Target, the metallothiol transferase FosB from Staphylococcus epidermidis: MIKGINHITYSVSNIAKSIEFYRDILGADILVEGETSAYFNLGGIWLALNEEKNIPRSEIKYSYTHIAFTISDNDFEDWYIWLKENEVNILEGRDRDIRDKKSIYFTDLDGHKLELHTGSLEDRLSYYKEAKPHMNFYI

Starting antibody Fv, with heavy and light chains each numbered sequentially: VH: QVQLVQSGAEVKKPGASVKVSCKASGYTFTVGSIHWVRQAPGQGLEWMGYIAPSSGDTKYNEKFKGKATMTSDTSASTAYMELSSLRSDDTAVYYCARYQPGRFVLGYWGQGTTVTVSS VL: DIVMTQSPSTLSASVGDRVTITCKASQSINSKLAWYQQKPGKAPKLLISDASSLESGVPSRFSGSGSGTEFTLTISSLQPDDFATYFCQQTSSDPSTFGQGTKLEIK

A model of the two together, with the target as the first chain:
Amino acid sequence: MIKGINHITYSVSNIAKSIEFYRDILGADILVEGETSAYFNLGGIWLALNEEKNIPRSEIKYSYTHIAFTISDNDFEDWYIWLKENEVNILEGRDRDIRDKKSIYFTDLDGHKLELHTGSLEDRLSYYKEAKPHMNFYI
Amino acid sequence: QVQLVQSGAEVKKPGASVKVSCKASGYTFTVGSIHWVRQAPGQGLEWMGYIAPSSGDTKYNEKFKGKATMTSDTSASTAYMELSSLRSDDTAVYYCARYQPGRFVLGYWGQGTTVTVSS
Amino acid sequence: DIVMTQSPSTLSASVGDRVTITCKASQSINSKLAWYQQKPGKAPKLLISDASSLESGVPSRFSGSGSGTEFTLTISSLQPDDFATYFCQQTSSDPSTFGQGTKLEIK
């Protein structure tokens, strides 16, 4: 049986700059620092960074693929201002109903898409069961 | 880790000025802001304002506008607060402090600088 | 400005006691409240953020609760190291403001 997410690994172009981003902007706890790698605790998840300087990265822009982390609704505006003041690349969001809850979509230095989200799966299911009855619900 | 080391105690006469320094290490100095907090003898804490080293932008508690001037030197990773036209009621301990990333609360504090104003 | 009012101003207690310190805000601050411990001659130390989130390295005998306008800091079994002054701070509105402090003294 799969018991959960073990870790997430990101390929980064500059380990020192990526450490600054995850540690100082996102507040990740650095656990291990190597010459070309680093391990963090970010929101209870083991995040690994591995430096790869000379690979193509342009295709990452075309994918909706992202990771979402939970923040409290009370902190949403503080996070938005913080990310904006630190010149983080904040992406335009999708059209949202108030029941979708709030999100900030952004990228790290290499274009990995990240989300800070105020809602839960339960919030989303409650909304969709009412608003999108054409979907199949198994919960 | 994150350290904020402040300049030493100062004794000044009324009407003088003083400039307190706060040297930061263990993080990217241009991320976030340096806050200043005052504590008069036997009293509570007062938030004075902050400076954002990346832009030089400041925000002051209205009570301290015209009294305090906050600056920074990014090349030295150092924030400064200057107090002008000192009076005896400016006698206090002055702290620099920094938000803990992602928590938006003052998680890192300097050791404090005692400023004494006496005739 | 949001006025933060702590009670009591001074509290005498013995090792092993359960103590409660209250902080009231003059208007709703949701959960944007921090608790600090300060020992003589030292900088404040952050204990609790977001009303109830315990900071790393803070003993589990410390807890925070409340929302809106009323908040409490509780120490479940007082230890010798806990005799200090405690401050609350609201971070909801500028200027950020502190309570006047509660001095916790050994009985």

All structures and outcomes below are computed by a model, so they are plausible but untested by experiment.

## Trial 1

What happens with methionine in place of heavy Tyr27, histidine in place of heavy Val31, tyrosine in place of heavy Gly102 and histidine in place of light Lys32?

Prediction: The modelled interface deteriorates sharply, and the starting design remains the baseline. There, heavy Val31 rests against target Asp24, Ile25 and Trp82, while light Lys32 forms salt bridges with target Asp75 and Asp78. Mostly neutral histidine would probably weaken that pairing, but the variant cannot be placed reliably.

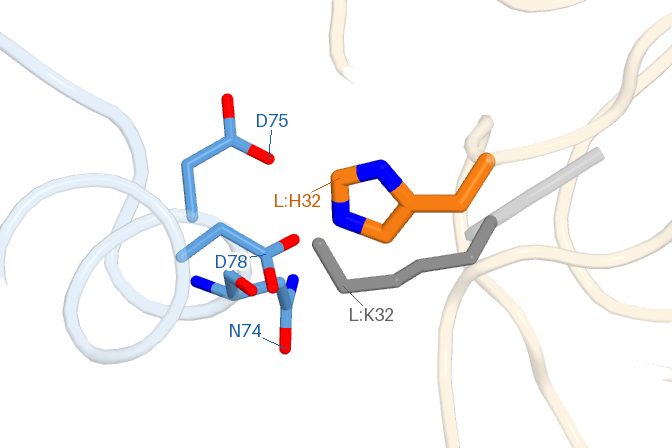
Histidine (orange) in place of light Lys32 (gray), with target Asn74, Asp75 and Asp78 (blue). In every panel, a dashed line is a polar contact in that particular model; the text counts only contacts that most of the models share.

## Trial 2

What follows from tryptophan in place of heavy Tyr27 and glutamine in place of both light Asn30 and light Asp50?

Prediction: Modelled affinity is essentially unchanged, and the baseline stays. Heavy Trp27 and light Gln30 keep their predecessors' contacts. Light Gln50 turns a repulsion with target Asp75 into a hydrogen bond, but light Lys32 loses its salt bridge to that aspartate, possibly cancelling the gain.

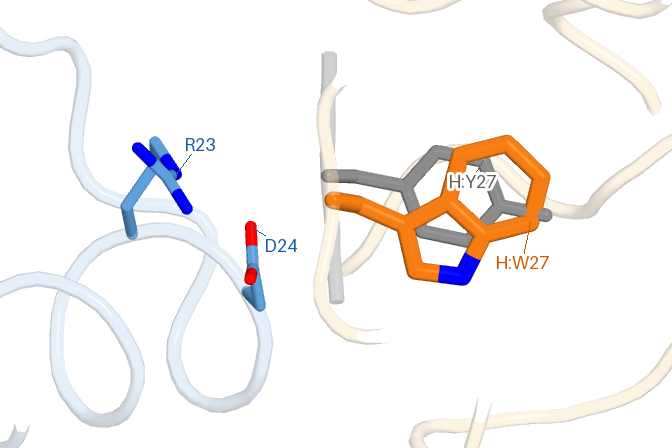
Tryptophan in place of heavy Tyr27, with target Arg23 and Asp24.

## Trial 3

How does the design fare with serine in place of heavy Gly32, glycine in place of heavy Ser54 and asparagine in place of light Ser96?

Prediction: The calculation disfavors this set, so it is dropped. Heavy Ser32 touches target Trp82 but lacks glycine's backbone hydrogen bond to target Asn86, and heavy Thr28 loses its bonds to target Asp24. The other substituted sites make no lasting contact, suggesting that the added side chain shifts CDR-H1.

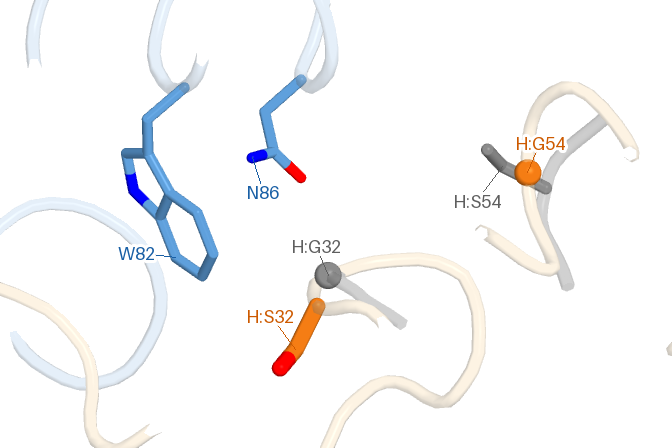
Serine in place of heavy Gly32 and glycine in place of heavy Ser54, with target Trp82 and Asn86.

## Trial 4

What comes of histidine in place of heavy Val31, isoleucine in place of heavy Gly102, threonine in place of light Asn30 and asparagine in place of light Ser31?

Prediction: Computed affinity falls steeply, and the baseline holds. Both original light residues contact target Asn74, while the small heavy residues sit by target Trp82 and Trp79. Bulkier replacements may crowd those rings, though no dependable pose confirms this.

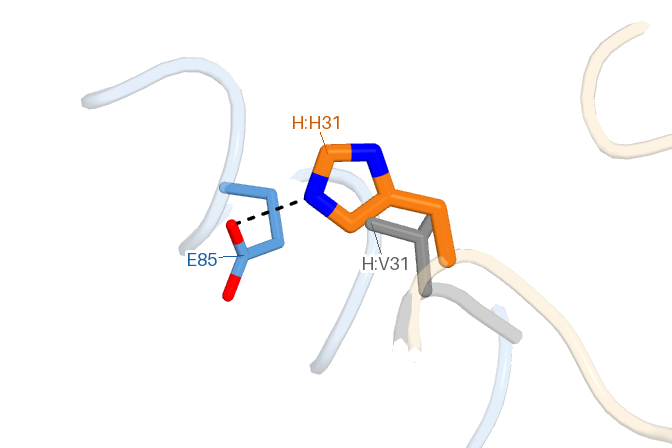
Histidine in place of heavy Val31, with target Glu85 and the old binder overlaid on the new pose.

## Trial 5

What is the effect of leucine in place of both heavy Phe104 and light Asp94, asparagine in place of light Ser31 and tryptophan in place of light Ser96?

Prediction: These substitutions are predicted to impair binding severely and are discarded. In the baseline, heavy Phe104 lies against target Asp78, Trp79 and Trp82, and light Ser31 hydrogen-bonds to target Asn74. The new placement is uncertain, so no single substitution can be blamed.

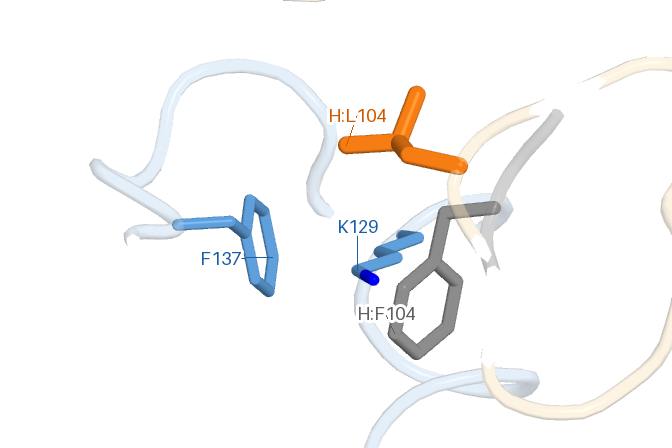
Leucine in place of heavy Phe104, with target Lys129 and Phe137 and the old binder overlaid on the new pose.

## Trial 6

What about arginine in place of heavy Tyr27, serine in place of heavy Val31, glutamine in place of heavy Pro101 and asparagine in place of light Lys32?

Prediction: The calculation strongly disfavors them, leaving the baseline intact. No clear pose emerges. Plausibly, polar side chains replace the packing of valine and proline around target Asp24 poorly, while asparagine lacks lysine's charge for target Asp75 and Asp78.

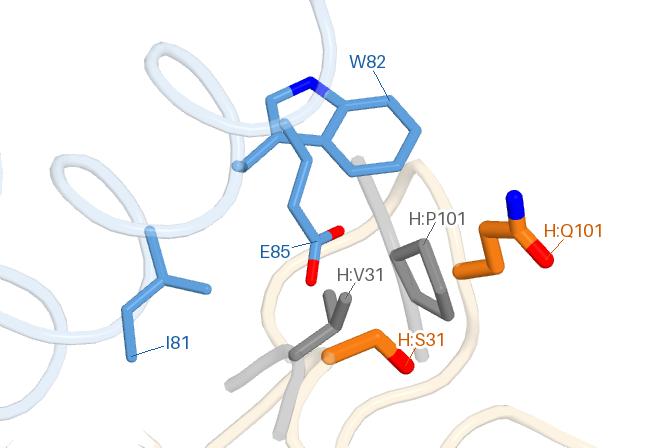
Serine in place of heavy Val31 and glutamine in place of heavy Pro101, with target Ile81, Trp82 and Glu85 and the old binder overlaid.

## Trial 7

What results from histidine in place of heavy Pro101, isoleucine in place of heavy Phe104 and valine in place of light Lys32?

Prediction: Expected affinity falls a long way, and nothing is kept. The set removes a loop-stiffening proline, aromatic packing against target Trp79 and Trp82, and the lysine's salt bridges. Any could matter, and the new contacts are too uncertain to decide.

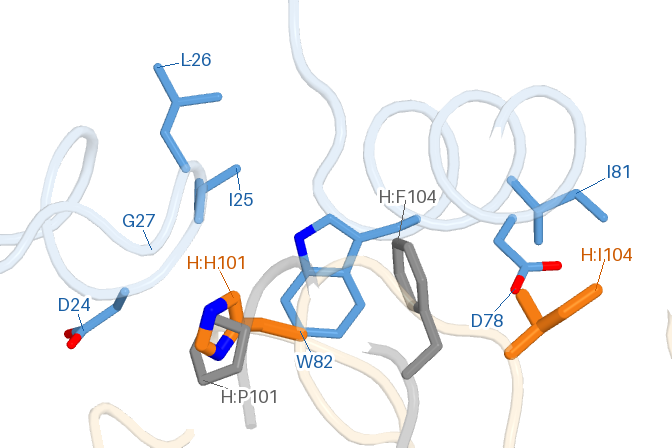
Histidine in place of heavy Pro101 and isoleucine in place of heavy Phe104, with target Asp24 to Gly27, Asp78, Ile81 and Trp82.

## Trial 8

What happens with leucine in place of both heavy Ala52 and heavy Phe104, and asparagine in place of heavy Ser55?

Prediction: The modelled interface improves, and this becomes the baseline. Heavy Leu52 reaches target Glu85, which alanine does not, and heavy Asn55 grazes target Glu87. Heavy Leu104 trades the target's tryptophans for its Ile81 and adds a backbone hydrogen bond to target Asp78. The wider footprint may explain the gain, and heavy Leu104, also present in trial 5, is evidently tolerated here.

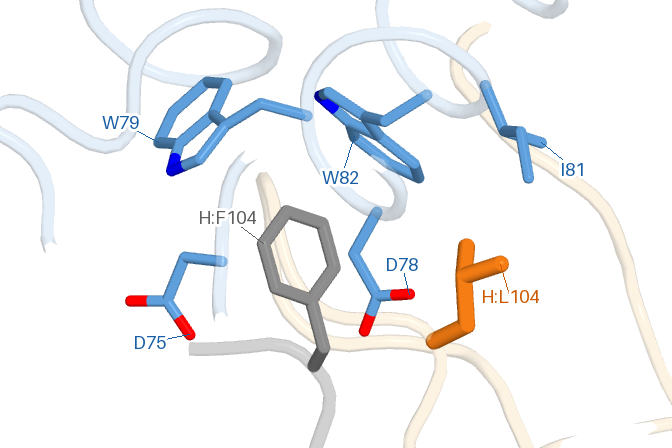
Leucine in place of heavy Phe104, with target Asp78, Trp79, Ile81 and Trp82.

## Trial 9

How does the design respond to isoleucine in place of heavy Ser54, tyrosine in place of heavy Val105 and threonine in place of light Ser31?

Prediction: Computed affinity stays about level, so the baseline is retained. Heavy Ile54 gains packing against target Glu87, and heavy Tyr105 brushes target Asp78. Light Lys32, however, loses its hydrogen bond to the backbone of target Asn74, perhaps offsetting these additions.

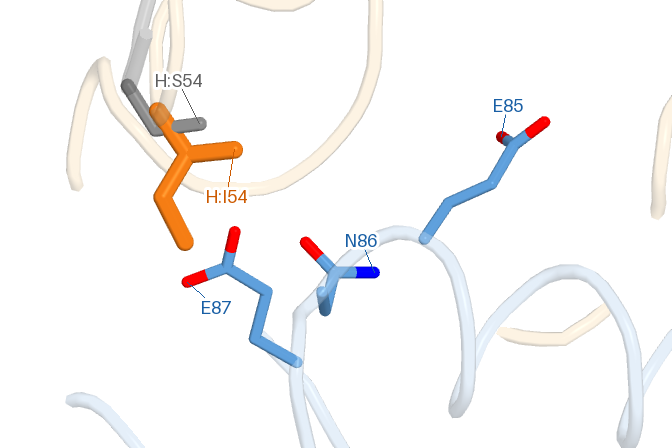
Isoleucine in place of heavy Ser54, with target Glu85, Asn86 and Glu87.

## Trial 10

What if glycine in place of heavy Gln100 accompanies isoleucine in place of heavy Ser54, tyrosine in place of heavy Val105 and threonine in place of light Ser31?

Prediction: Modelled affinity rises, and all four enter the baseline. Only glycine distinguishes this from trial 9, yet like glutamine it merely skims target Trp82. Its flexibility may let the loops settle: heavy Asn55 now hydrogen-bonds to target Glu87, and light Lys32 keeps its bond to target Asn74.

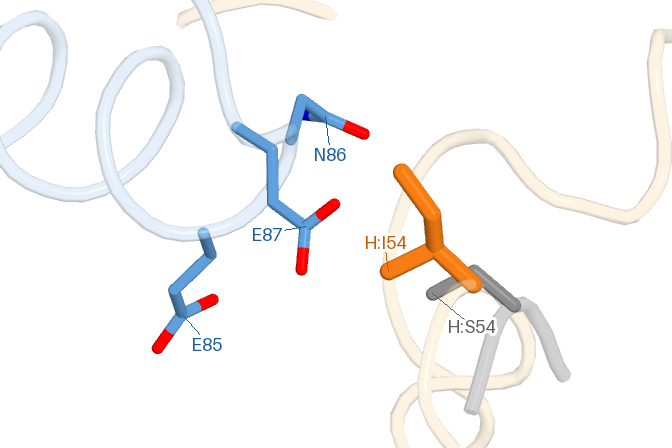
Isoleucine in place of heavy Ser54, with target Glu85 to Glu87.

## Trial 11

What follows from tryptophan in place of heavy Leu52, glutamine in place of heavy Ile54 and phenylalanine in place of heavy Gly102?

Prediction: The set is heavily disfavored by the calculation and dropped. All three residues gain contacts, with phenylalanine pressing against target Asp75, Asp78 and Trp79. The bulk may displace the binder, however: heavy Thr28 loses its backbone bond to target Asp24, and heavy Asp57 approaches the like-charged target Glu85.

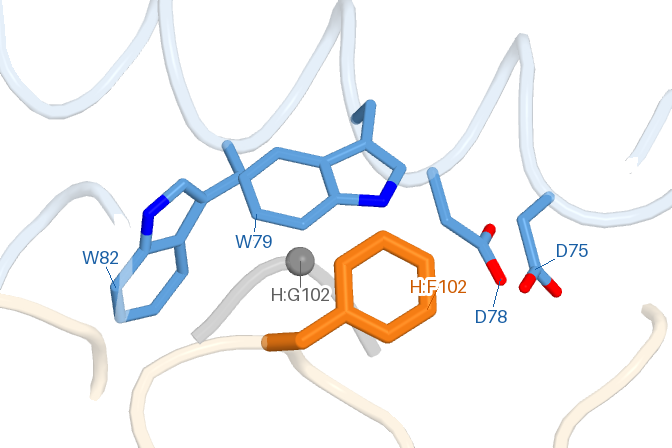
Phenylalanine in place of heavy Gly102, with target Asp75, Asp78, Trp79 and Trp82.

## Trial 12

What comes of valine in place of heavy Arg98, asparagine in place of both heavy Leu104 and light Lys32, and threonine in place of light Asp50?

Prediction: The modelled interface deteriorates badly, and the baseline stands. No trustworthy pose remains. Likely costs include leucine's nonpolar contact with target Ile81 and Trp82 and lysine's salt bridge to target Asp78, neither of which asparagine can reproduce.

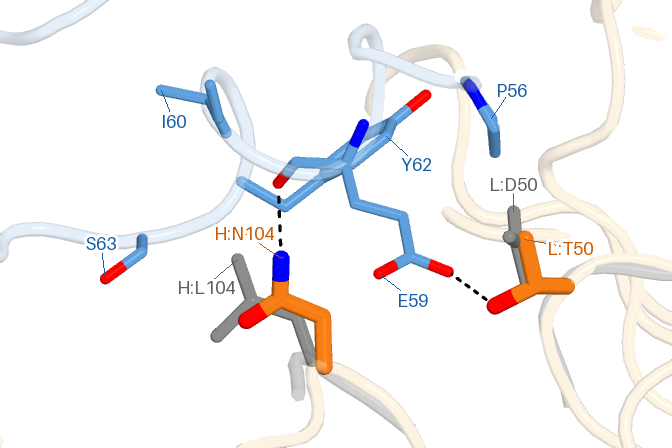
Asparagine in place of heavy Leu104 and threonine in place of light Asp50, with target Glu59, Ile60 and Tyr62 and the old binder overlaid.

## Trial 13

What about histidine in place of heavy Tyr27, threonine in place of heavy Val31 and asparagine in place of heavy Leu104?

Prediction: Together they are predicted to impair binding greatly, and none is kept. Threonine and asparagine roughly match the shapes they replace but add polarity where the baseline packs against target Trp82. That suggests a need for nonpolar surface, although the new pose is unreliable.

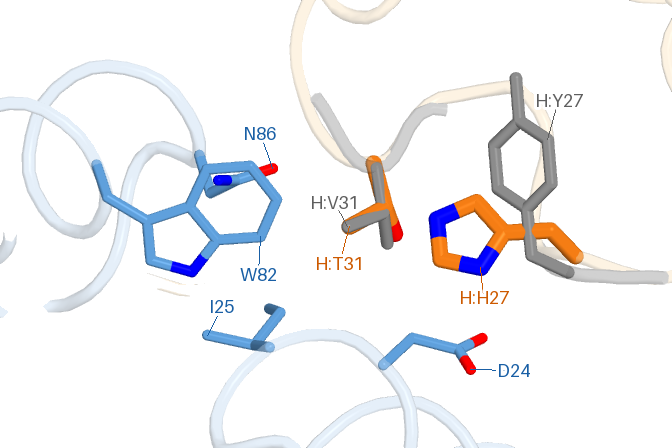
Threonine in place of heavy Val31 and histidine in place of heavy Tyr27, with target Asp24, Ile25, Trp82 and Asn86.

## Trial 14

What is the effect of glutamate in place of heavy Asp57, serine in place of heavy Arg103 and threonine in place of light Ser53?

Prediction: Expected affinity falls, so the baseline continues. Heavy Arg103 forms a salt bridge with target Asp75, whereas serine only grazes target Trp82, and neighboring heavy Leu104 loses its backbone bond to target Asp78. The lost charge is the likeliest cause, since the other sites lack steady contacts.

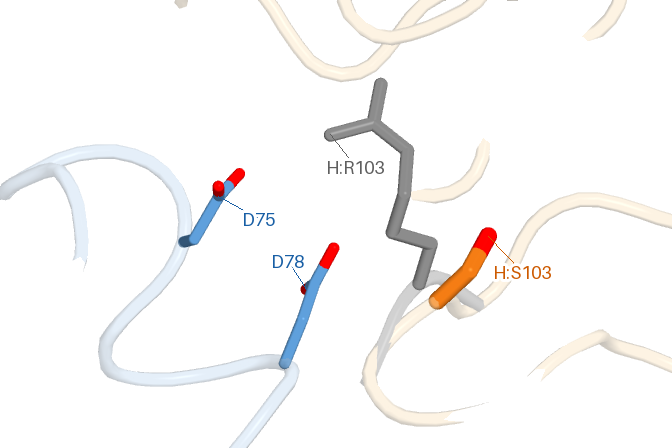
Serine in place of heavy Arg103, with target Asp75 and Asp78.

## Trial 15

What results from phenylalanine in place of heavy Leu106, threonine in place of light Ser53 and tryptophan in place of light Ser96?

Prediction: The calculation slightly favors this set, making it the baseline. None of these positions steadily touches the target, before or after, so the effect is presumably indirect. Heavy Tyr99 gains packing against target Trp82 and a hydrogen bond to target Glu85, while heavy Pro101 reaches target Ile25.

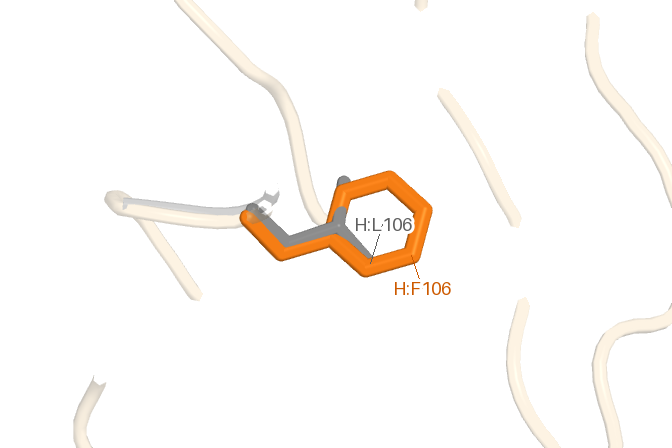
Phenylalanine in place of heavy Leu106, with no target residue near enough to draw.

## Trial 16

How does the design fare with serine in place of heavy Asn55, glutamine in place of heavy Gly100 and phenylalanine in place of heavy Leu104?

Prediction: Computed affinity falls with these reversions, which are not adopted. Serine gives up the hydrogen bond to target Glu87. Phenylalanine regains target Trp79 but loses target Ile81 and the backbone bond to target Asp78. The decline fits trials 8 and 10 without isolating one cause.

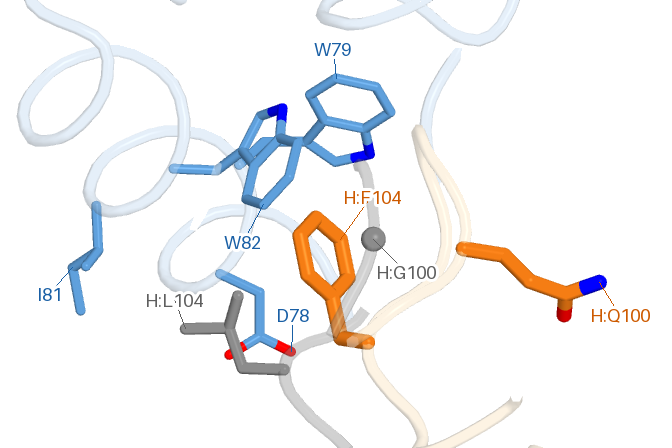
Phenylalanine in place of heavy Leu104 and glutamine in place of heavy Gly100, with target Asp78, Trp79, Ile81 and Trp82.

## Trial 17

What happens with lysine in place of heavy Leu52, tryptophan in place of heavy Pro101 and tyrosine in place of heavy Gly102?

Prediction: The modelled interface deteriorates severely, and the baseline is kept. Heavy Pro101 nestles among target Ile25, Leu26, Gly27, Trp79 and Trp82, with the glycine alongside. Two large rings probably cannot fit there, though the variant has no settled pose to show it.

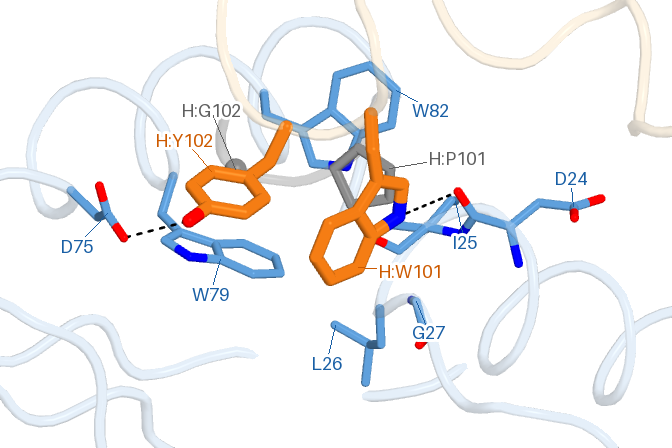
Tryptophan in place of heavy Pro101 and tyrosine in place of heavy Gly102, with target Asp24 to Gly27, Trp79 and Trp82.

## Trial 18

What follows from aspartate in place of heavy Val31, methionine in place of heavy Pro101 and asparagine in place of heavy Leu104?

Prediction: Expected affinity falls sharply, leaving the baseline unchanged. All three original residues pack around target Trp82, and aspartate would bring negative charge beside target Asp24. Without a reliable pose, lost packing and repulsion remain inferences.

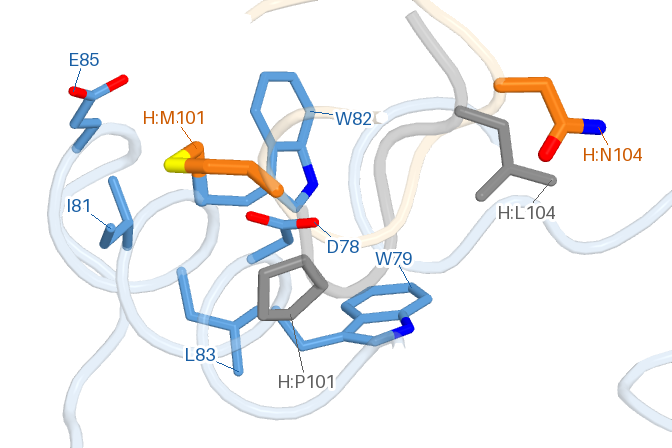
Methionine in place of heavy Pro101 and asparagine in place of heavy Leu104, with target Asp78, Trp79, Ile81 and Trp82 and the old binder overlaid.

## What the predictions favor

The best design combines trials 8, 10 and 15, and is predicted to bind far better than the start: VH: QVQLVQSGAEVKKPGASVKVSCKASGYTFTVGSIHWVRQAPGQGLEWMGYILPINGDTKYNEKFKGKATMTSDTSASTAYMELSSLRSDDTAVYYCARYGPGRLYFGYWGQGTTVTVSS VL: DIVMTQSPSTLSASVGDRVTITCKASQSINTKLAWYQQKPGKAPKLLISDASTLESGVPSRFSGSGSGTEFTLTISSLQPDDFATYFCQQTSSDPWTFGQGTKLEIK

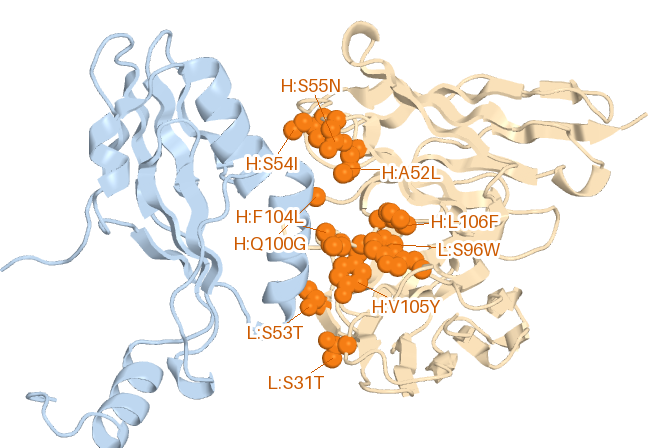
The final complex, with the target pale blue, the binder pale orange and side chains that differ from the start as orange spheres.

The predictions favor compact, nonpolar side chains around target Trp82 and nearby Ile25 and Ile81, supplied by heavy Val31, Pro101 and Leu104. Glycine appears to suit heavy positions 32, 100 and 102, probably for space or flexibility, though only heavy Gly100 is isolated by a comparison.

The surrounding acidic surface appears to want positive charges and hydrogen bonds: light Lys32 for target Asp78, heavy Arg103 near target Asp75, heavy Thr28 for target Asp24 and heavy Tyr99 for target Glu85. Heavy Leu52, Ile54 and Asn55 extend the interface across target Glu85 and Glu87.

Judging from the combined substitutions, the calculation advises against polar residues at heavy positions 31 and 104, bulk at heavy positions 101 and 102, and removing the positive charge of light Lys32 or heavy Arg103.